Side-chain swaps in an antibody Fv modelled against a Giardia nitroreductase family protein

The target is a nitroreductase family protein from Giardia intestinalis: MPPICDAILRRRAIKQYTKESVSIEAIEYLRKVAVAIPTGHNTRHTEFAFVTNPRIIKTISQAKGEKAEYMQHAKLLIVVMGIQNDGVTSIATDMSIAAAMIQLACSDFGLACSWEQFYGRKNVYGEDSERIVLDVLRLLNSPNRRVLCALAIGYPAVQMPPADMHENGRIYMIE

The starting Fv, numbered sequentially along each chain: VH: QVQLQESGAELVRPGASVKLSCKASGYSITKMIINWVKQRPGQGLEWIGNIYPKKDKVNYNQKFKDKATLTVDKSSNTAYIQLSSPTSEDSAVYYCTRLGIIESYWGQGTTLTVSA VL: DIQLTQSPALMSASPGEKVTMTCSASSSVDFMYWYQQKPRSSPKPWIYLTDRLASGVPARFSGSGSGTSYSLTISSMEAEDAATYYCQQYTNGRYTFGGGTKLELK

Computed backbone of the complex, before any changes:
């Protein structure tokens, strides 16, 4: 199995983490990966907040409600953001590509990575979930900043079975 | 945006059940948590409880468990607090609030006076 | 429920004085919220998430603390700061308010 294909097929959204902090080496590597990911029309409008403070992680987890409660136990969040300016026509797409590539890169360090969506979401108090995240991170200095998701990262505390590879009629071969 | 409009002042006799209202606009009241807070004249703030209709969830401060009943009417987008067997101890301003993570909203409150 | 004890219940300060009031929780909380209330007015959001000032709050105000011990500080008292201040916490869907600190202008 080619290494990248194997990583893609084995990756699962594990939401239980050990108590071990994410290594400095892993964080440095993931920073390089994040800024190297291409954007549409080379706009480079994507931004990334690396969060290790447990109180800040817990507050961000509360911005989504009960389904995101597991995030408070993550050892690292990578908050994937972008600046919506006039020349940017693909902000959600560019942020999604970045988040997906970071998820895959976590496999190089044996890290679990789960995606929690914030884009366009409101919490149980009717508050804009993106604004909560930006306020907590002290990043309200740009009115055009958007938050796609938080990637909840830690060393996996459980195993999950391999992904289902059954096609279910979703592949069309045109010859 | 989401706004809460409280009912006007009420004057009731002891024992006469009373129901105070809080109408939401700009968002469905069934999708948010509404808190109720009591303040007697010259006294501090007391959390009565909250209601989250989407999860069929009502939480009460133990002190108010047998006094207050929190409900929602989806068709009028209105939350209610009903006070059973009011006494002079229930004379207070009642607030319908949203107590969020980064914002909170407090209206003017509803003054309830329980008289002889 | 977590009990919040504010101290002192009543205090006074002259213009220019530093003011500090406290809020103690019966068990650890993650964040503290503060409200300012003047007579015949609704409580106004003042400090949220322990140390962030609500919109329109003067920079002379600050909040601090963690665990069970939190405080609100005014670096230099002004006449308009005379009010009652309430602390508030949220844990597991439940809310608690402190008894209040009434701050008077001396």
């Amino acid at each position: 199995m080619p290494p990248i294909c194997d990583a893609i097929l084995r990756r699962r959204a594990i939401k239980q983490y050990t108590k071990e902090s994410v290594s400095i080496e892993a964080i440095e590597y993931l920073r390089k990966v994040a800024v190297a990911i291409p954007t549409g029309h080379n706009t480079r409008h994507t931004e990334f907040a690396f969060v290790t403070n447990p109180r800040i992680i817990k507050t961000i987890s509360q911005a989504k409600g009960e389904k995101a409660e597991y995030m408070q136990h993550a050892k690292l969040l990578i908050v994937v953001m972008g600046i919506q300016n006039d020349g940017v026509t693909s902000i959600a797409t560019d942020m999604s590509i970045a988040a997906a590539m970071i998820q895959l890169a976590c496999s190089d360090f044996g890290l679990a990575c789960s995606w929690e969506q914030f884009y366009g979401r409101k919490n149980v108090y009717g508050e804009d979930s993106e604004r909560i995240v930006l306020d907590v991170l002290r990043l309200l200095n740009s009115p055009n900043r958007r938050v796609l998701c938080a990637l909840a990262i830690g060393y996996p505390a459980v195993q999950m079975p391999p992904a289902d590879m059954h096609e279910n009629g979703r592949i069309y071969m045109i010859e | 945006q989401v706004q809460l409009q409280e009912s006007g002042a009420e004057l009731v006799r002891p024992g006469a059940s009373v129901k105070l209202s809080c109408k939401a606009s700009g968002y469905s009241i069934t999708k948010m948590i509404i808190n109720w807070v009591k303040q007697r004249p010259g006294q501090g703030l007391e959390w009565i409880g909250n209601i989250y209709p989407k999860k069929d969830k009502v939480n009460y401060n133990q002190k108010f468990k047998d006094k207050a009943t929190l409900t929602v009417d989806k068709s009028s987008n209105t939350a209610y607090i009903q006070l059973s067997s009011p006494t002079s101890e229930d004379s207070a301003v009642y607030y319908c609030t949203r107590l969020g993570i980064i914002e909170s909203y407090w209206g003017q409150g509803t003054t309830l006076t329980v008289s002889a | 429920d977590i009990q919040l004890t504010q101290s002192p219940a009543l205090m006074s300060a002259s213009p220019g004085e530093k003011v500090t009031m406290t809020c103690s929780a019966s068990s650890s909380v993650d964040f503290m919220y503060w409200y300012q209330q003047k007579p015949r007015s609704s409580p106004k959001p003042w400090i949220y998430l322990t140390d962030r000032l609500a919109s329109g709050v003067p920079a002379r105000f600050s909040g601090s603390g963690s665990g069970t011990s939190y405080s609100l500080t005014i670096s230099s008292m002004e006449a308009e700061d005379a009010a009652t201040y309430y602390c508030q916490q949220y844990t597991n869907g439940r809310y608690t308010f402190g008894g209040g600190t009434k701050l008077e202008l001396k």

All structures and binding effects are computed, not measured.

Round 1 puts methionine in place of light-chain Tyr90, in CDR-L3. The model says the swap strengthens the interface. Tyrosine hydrogen-bonds to target Tyr125, whereas methionine only grazes it, so the contacts do not explain the gain. The variant becomes the parent sequence.

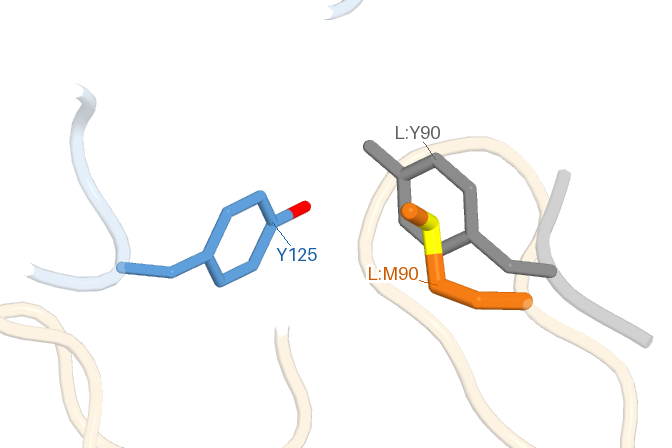
Methionine in place of light-chain Tyr90 near target Tyr125, with the old side chain gray, the new one orange and target residues blue. Here and below, any dashes link polar atoms that lie close in one sampled model; the discussion ignores those that don't recur across predictions.

Round 2 combines serine in place of heavy-chain Glu103, alanine in place of light-chain Phe31 and tyrosine in place of light-chain Leu49. Predicted binding appears unaffected. Ser103 keeps the backbone hydrogen bond to target Glu127 and adds one from its side chain. Ala31 gives up packing on target Arg55 and Thr59, while Tyr49 hydrogen-bonds to Thr59 and rests against it and target Val136. Gains and losses may cancel, and the parent sequence stays.

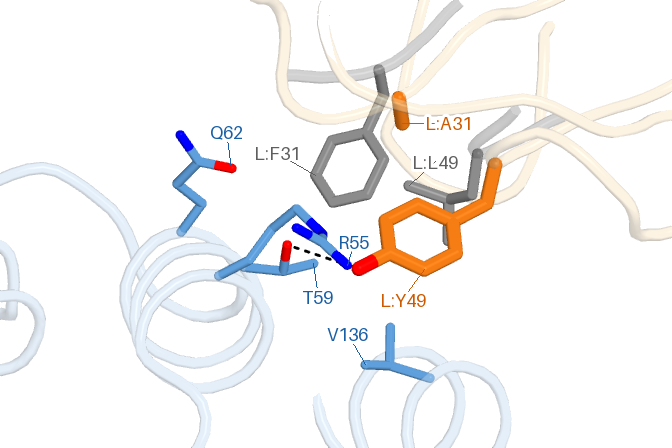
Tyrosine in place of light-chain Leu49 and alanine in place of light-chain Phe31, with target Arg55, Thr59, Gln62 and Val136.

Round 3 tests aspartate in place of heavy-chain Glu103, in CDR-H3. In simulations, the variant binds about as favorably as the parent sequence, which is kept. The shorter side chain no longer holds a negative charge close to target Glu127, and the backbone bond persists. That repulsion seems to cost little.

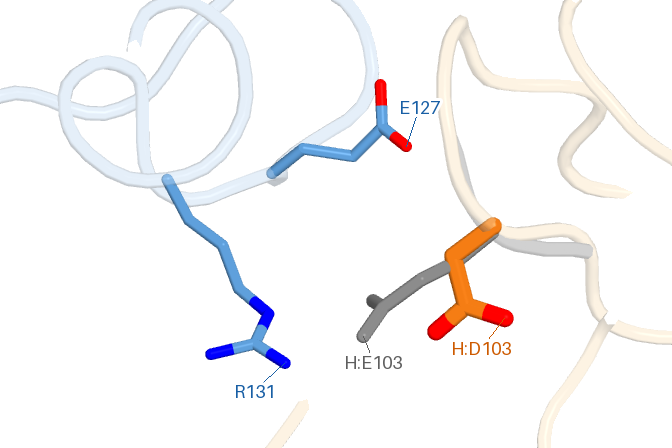
Aspartate in place of heavy-chain Glu103, with target Glu127 and Arg131.

Round 4 builds arginine in place of light-chain Asp30, in CDR-L1. The variant is predicted to be neither stronger nor weaker. Aspartate forms a salt bridge with target Lys58 and hydrogen bonds with target Arg55 and Gln62. Arginine instead pairs with target Glu69, lies against Glu66 and bonds to the Gln62 backbone. Either charge apparently finds a partner here, and the parent sequence stands.

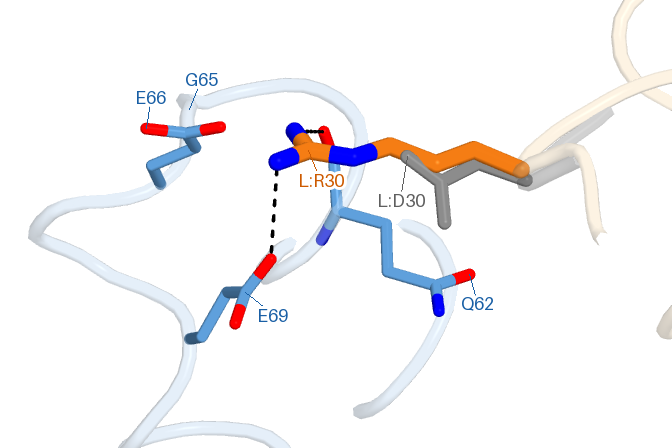
Arginine in place of light-chain Asp30, with target Gln62, Gly65, Glu66 and Glu69 and the old binder laid onto the new pose.

Round 5 makes three heavy-chain swaps: asparagine in place of Lys31, phenylalanine in place of Tyr52 and leucine in place of Ile101. The model says they strengthen the interface. Leu101, in CDR-H3, trades packing on target Tyr125 for Gln62, while keeping its contact with target Ile132 and its backbone bond to Glu127. Position 31 stays peripheral, and neither residue at 52 makes steady contact. No swap can be credited alone, and all three are carried forward.

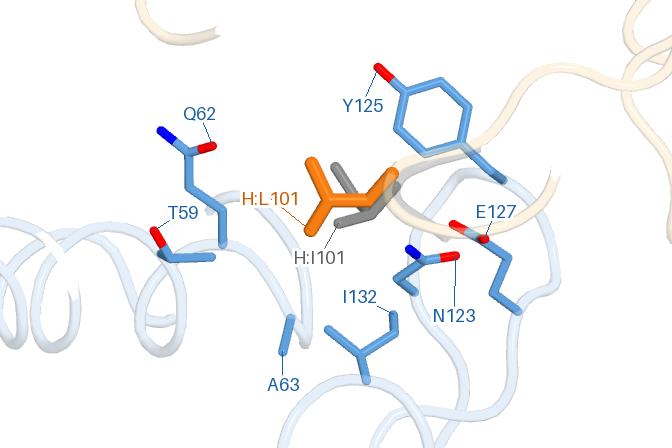
Leucine in place of heavy-chain Ile101, among target Thr59, Gln62, Ala63, Asn123, Tyr125, Glu127 and Ile132.

Round 6 combines valine in place of heavy-chain Ile102, phenylalanine in place of light-chain Tyr48 and asparagine in place of light-chain Thr50. Predicted binding appears greatly diminished, and the model cannot place the antibody reliably. In the parent sequence, which is kept, Ile102 rests on target Arg131 and Ile132, Tyr48 hydrogen-bonds to target Asp135, and Thr50 only brushes target Arg55. The smaller side chain at 102 or the missing hydroxyl at 48 could be responsible, but neither is isolated.

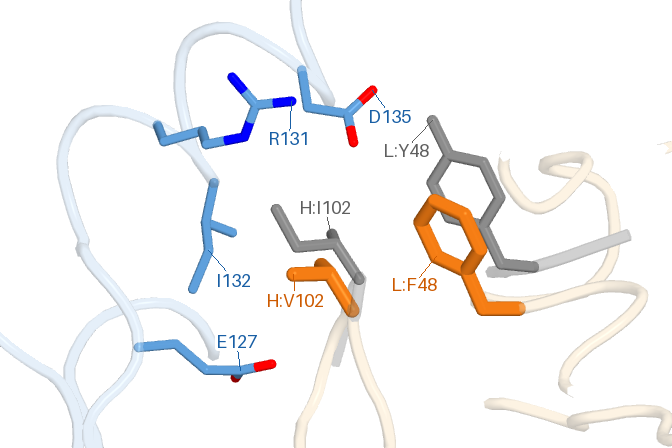
Valine in place of heavy-chain Ile102 and phenylalanine in place of light-chain Tyr48, with target Glu127, Arg131, Ile132 and Asp135.

Round 7 introduces heavy-chain leucine in place of Ile33, glutamine in place of Arg98 and valine in place of Leu101. In simulations, the variant binds far less favorably than the parent sequence and is dropped. Leu33 still lies against target Tyr125, Gln98 bonds to the backbone of target Tyr125 rather than Gly126, and Val101 exchanges target Gln62 for Tyr125. These modest shifts do not explain so large a loss.

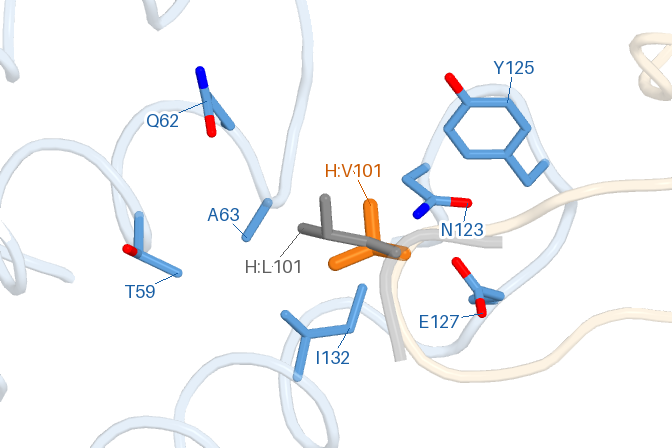
Valine in place of heavy-chain Leu101, among target Thr59, Gln62, Ala63, Asn123, Tyr125, Glu127 and Ile132.

Round 8 builds glutamine in place of heavy-chain Arg98, threonine in place of heavy-chain Leu101 and tryptophan in place of light-chain Tyr95. The variant is predicted to be a much weaker binder and is set aside. No dependable arrangement of the complex emerges, so its contacts are unknown. Threonine may be too small and polar for the site beside target Ile132, but the other swaps could also contribute.

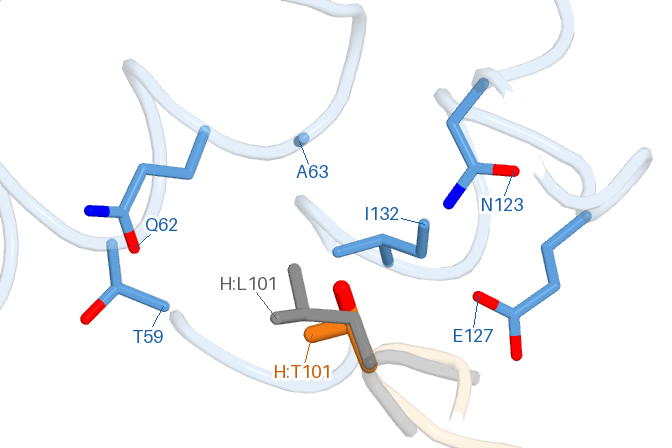
Threonine in place of heavy-chain Leu101, among target Thr59, Gln62, Ala63, Asn123, Glu127 and Ile132.

Round 9 tests phenylalanine in place of heavy-chain Leu101. The model says the interface is about as strong as before. The ring keeps leucine's contacts with target Gln62 and Ile132 and also reaches Thr59 and Tyr125. The site seems to accept extra hydrophobic bulk without rewarding it, and leucine stays.

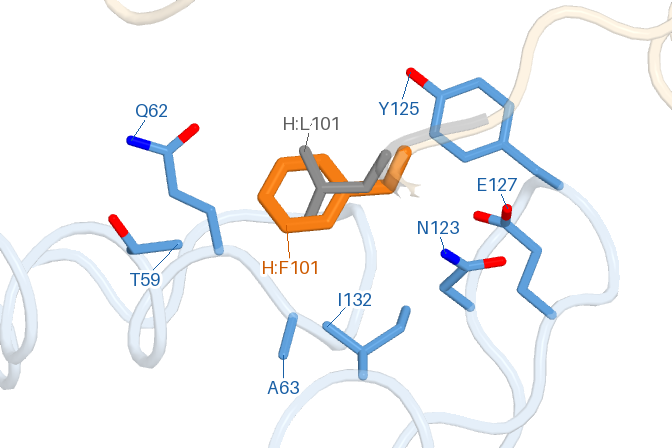
Phenylalanine in place of heavy-chain Leu101, among target Thr59, Gln62, Ala63, Asn123, Tyr125, Glu127 and Ile132.

Round 10 combines isoleucine in place of heavy-chain Asn31, glycine in place of heavy-chain Leu99 and tyrosine in place of light-chain Phe31. Predicted binding appears diminished. Tyr31 adds hydrogen bonds to target Thr59 and Gln62, both heavy-chain positions remain marginal contacts, and heavy-chain Arg98 loses its bond to target Gly126. Glycine may loosen CDR-H3, though the cause is not isolated. The parent sequence is kept.

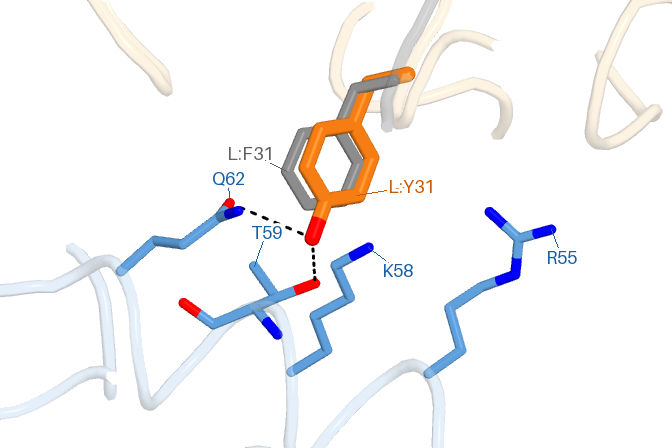
Tyrosine in place of light-chain Phe31, with target Arg55, Lys58, Thr59 and Gln62.

Round 11 puts asparagine in place of heavy-chain Leu101. In simulations, the variant binds far less favorably than the parent sequence and is dropped. Asparagine keeps the backbone bond to target Glu127 and touches Tyr125, but loses Gln62 and Ile132. Since isoleucine, leucine and phenylalanine all cover target Ile132, a small polar amide probably leaves that hydrophobic surface poorly buried.

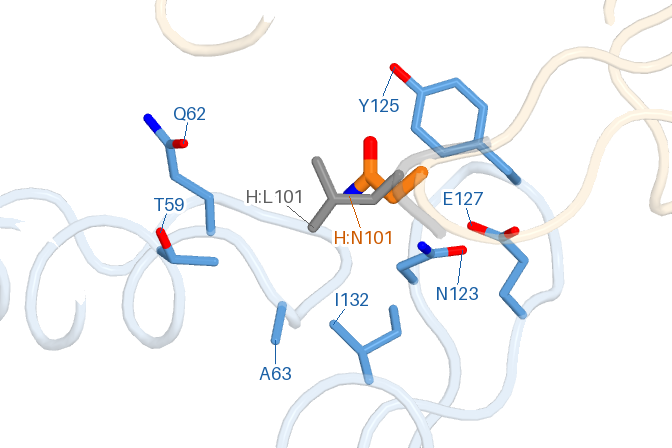
Asparagine in place of heavy-chain Leu101, among target Thr59, Gln62, Ala63, Asn123, Tyr125, Glu127 and Ile132.

Round 12 builds serine in place of heavy-chain Arg98, at the base of CDR-H3. The variant is predicted to be the weaker binder, so arginine stays. Arginine hydrogen-bonds to the backbone of target Gly126, whereas serine makes no lasting contact. Packing on target Glu127 and Tyr125 also lapses elsewhere, suggesting that arginine helps seat the antibody on this loop.

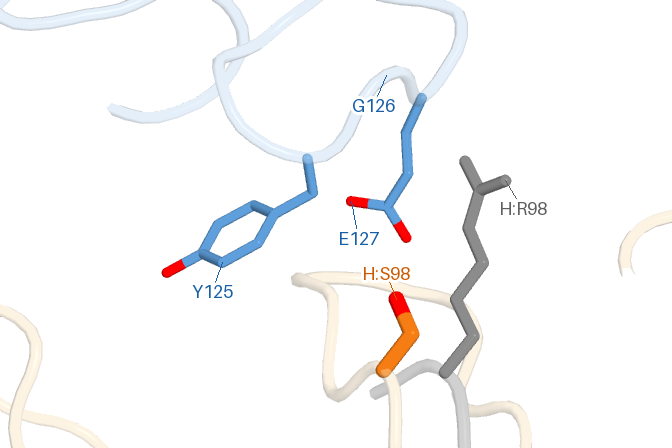
Serine in place of heavy-chain Arg98, with target Tyr125, Gly126 and Glu127.

Round 13 tests histidine in place of heavy-chain Met32, in CDR-H1. The model says the swap strengthens the interface. Methionine only skims target Tyr125, while histidine lies against target Gly126 and hydrogen-bonds to its backbone, as heavy-chain Arg98 no longer does. Heavy-chain Ile33 gains a backbone-to-backbone bond with target Tyr125, and heavy-chain Phe52 and Leu101 gain packing on target Tyr125 and Ala63, respectively. A flat, polar ring plausibly suits the exposed backbone of a glycine. The variant becomes the parent sequence.

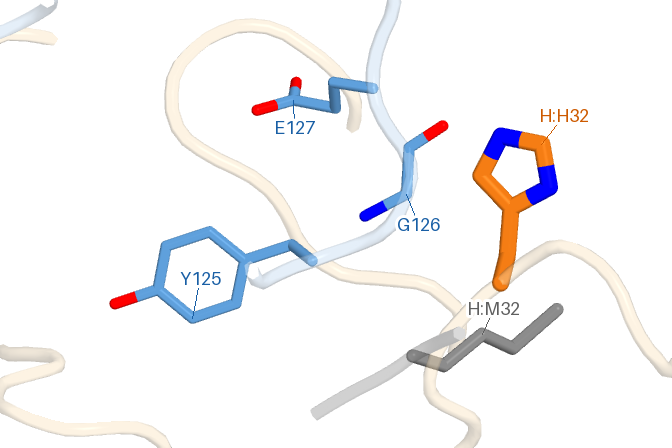
Histidine in place of heavy-chain Met32, with target Tyr125, Gly126 and Glu127.

Round 14 puts lysine in place of light-chain Tyr48, a framework residue. Predicted binding appears greatly diminished. Tyrosine both hydrogen-bonds to target Asp135 and presses against it. Lysine forms a salt bridge there but loses the packing, and heavy-chain Leu101 slips off target Ala63 and Tyr125. Charge pairing seems a poor substitute for the ring's fit, and tyrosine stays.

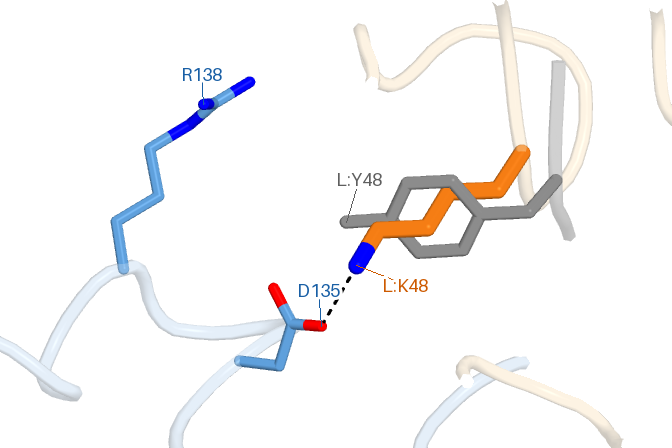
Lysine in place of light-chain Tyr48, with target Asp135 and Arg138.

Round 15 tests serine in place of light-chain Gly93, in CDR-L3. In simulations, the variant binds about as favorably as the parent sequence, which is kept. Glycine grazes target Tyr125, and serine grazes both it and target Val124, so the position probably contributes little.

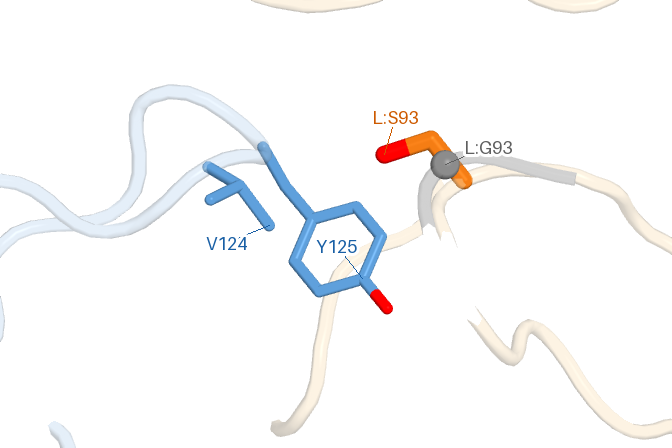
Serine in place of light-chain Gly93, with target Val124 and Tyr125.

Round 16 builds leucine in place of light-chain Phe31, in CDR-L1. The variant is predicted to be the weaker binder and is dropped. Phenylalanine spans target Thr59, Gln62 and Ala63, while leucine reaches only Gln62, and light-chain Asp30 loses its hydrogen bond to that residue. A broad ring probably covers this helix better. Alanine's apparent tolerance in round 2 may reflect compensation by the accompanying swaps.

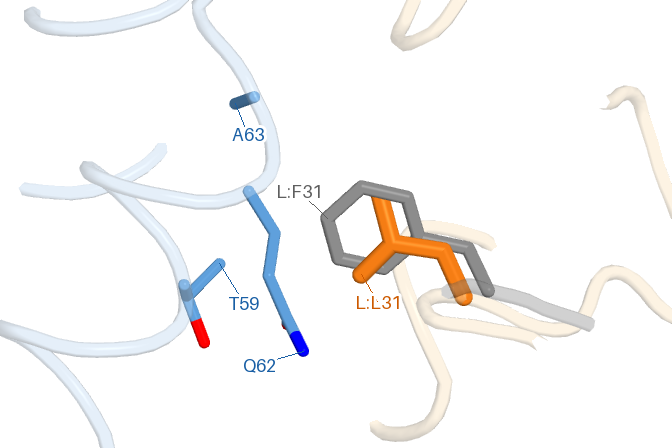
Leucine in place of light-chain Phe31, with target Thr59, Gln62 and Ala63.

The best design overall is that of round 13, which carries light-chain Met90 and heavy-chain Asn31, His32, Phe52 and Leu101. It is predicted to bind far better than the starting Fv, through a confidently modelled interface: VH: QVQLQESGAELVRPGASVKLSCKASGYSITNHIINWVKQRPGQGLEWIGNIFPKKDKVNYNQKFKDKATLTVDKSSNTAYIQLSSPTSEDSAVYYCTRLGLIESYWGQGTTLTVSA VL: DIQLTQSPALMSASPGEKVTMTCSASSSVDFMYWYQQKPRSSPKPWIYLTDRLASGVPARFSGSGSGTSYSLTISSMEAEDAATYYCQQMTNGRYTFGGGTKLELK

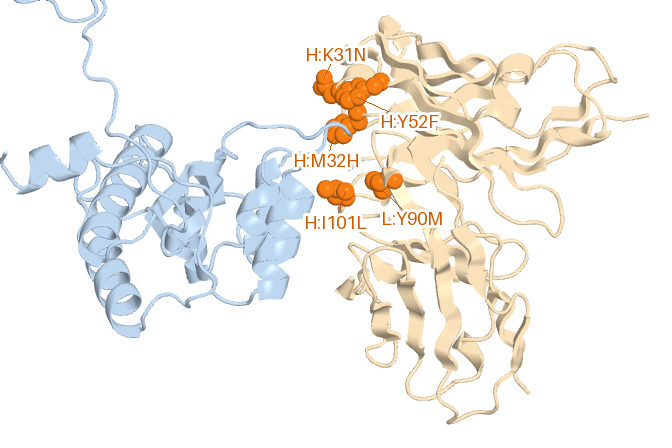
The whole final complex, with the target pale blue, the binder pale orange and the side chains that differ from the start as orange spheres.

The predictions favor a binder that grips the target's Tyr125 to Glu127 loop and covers the neighboring helices. On the loop, they favor heavy-chain histidine at 32 against target Gly126, arginine over serine at 98, and backbone hydrogen bonds from positions 33 and 101 to 103. Heavy-chain Ile33 and Phe52 and light-chain Met90 and Tyr95 surround target Tyr125. On the helices, they favor a sizeable hydrophobic residue such as leucine or phenylalanine at heavy-chain 101 against target Ile132, with Ile102 alongside. They also favor light-chain phenylalanine at 31 across target Thr59, Gln62 and Ala63, and tyrosine at 48 on target Asp135.

Heavy-chain 103 and light-chain 30 and 93 tolerate the swaps tried, without predicted gain. The changes to avoid are a small polar residue at heavy-chain 101, serine at heavy-chain 98, leucine at light-chain 31 and lysine at light-chain 48, where a new salt bridge does not make up for what is lost.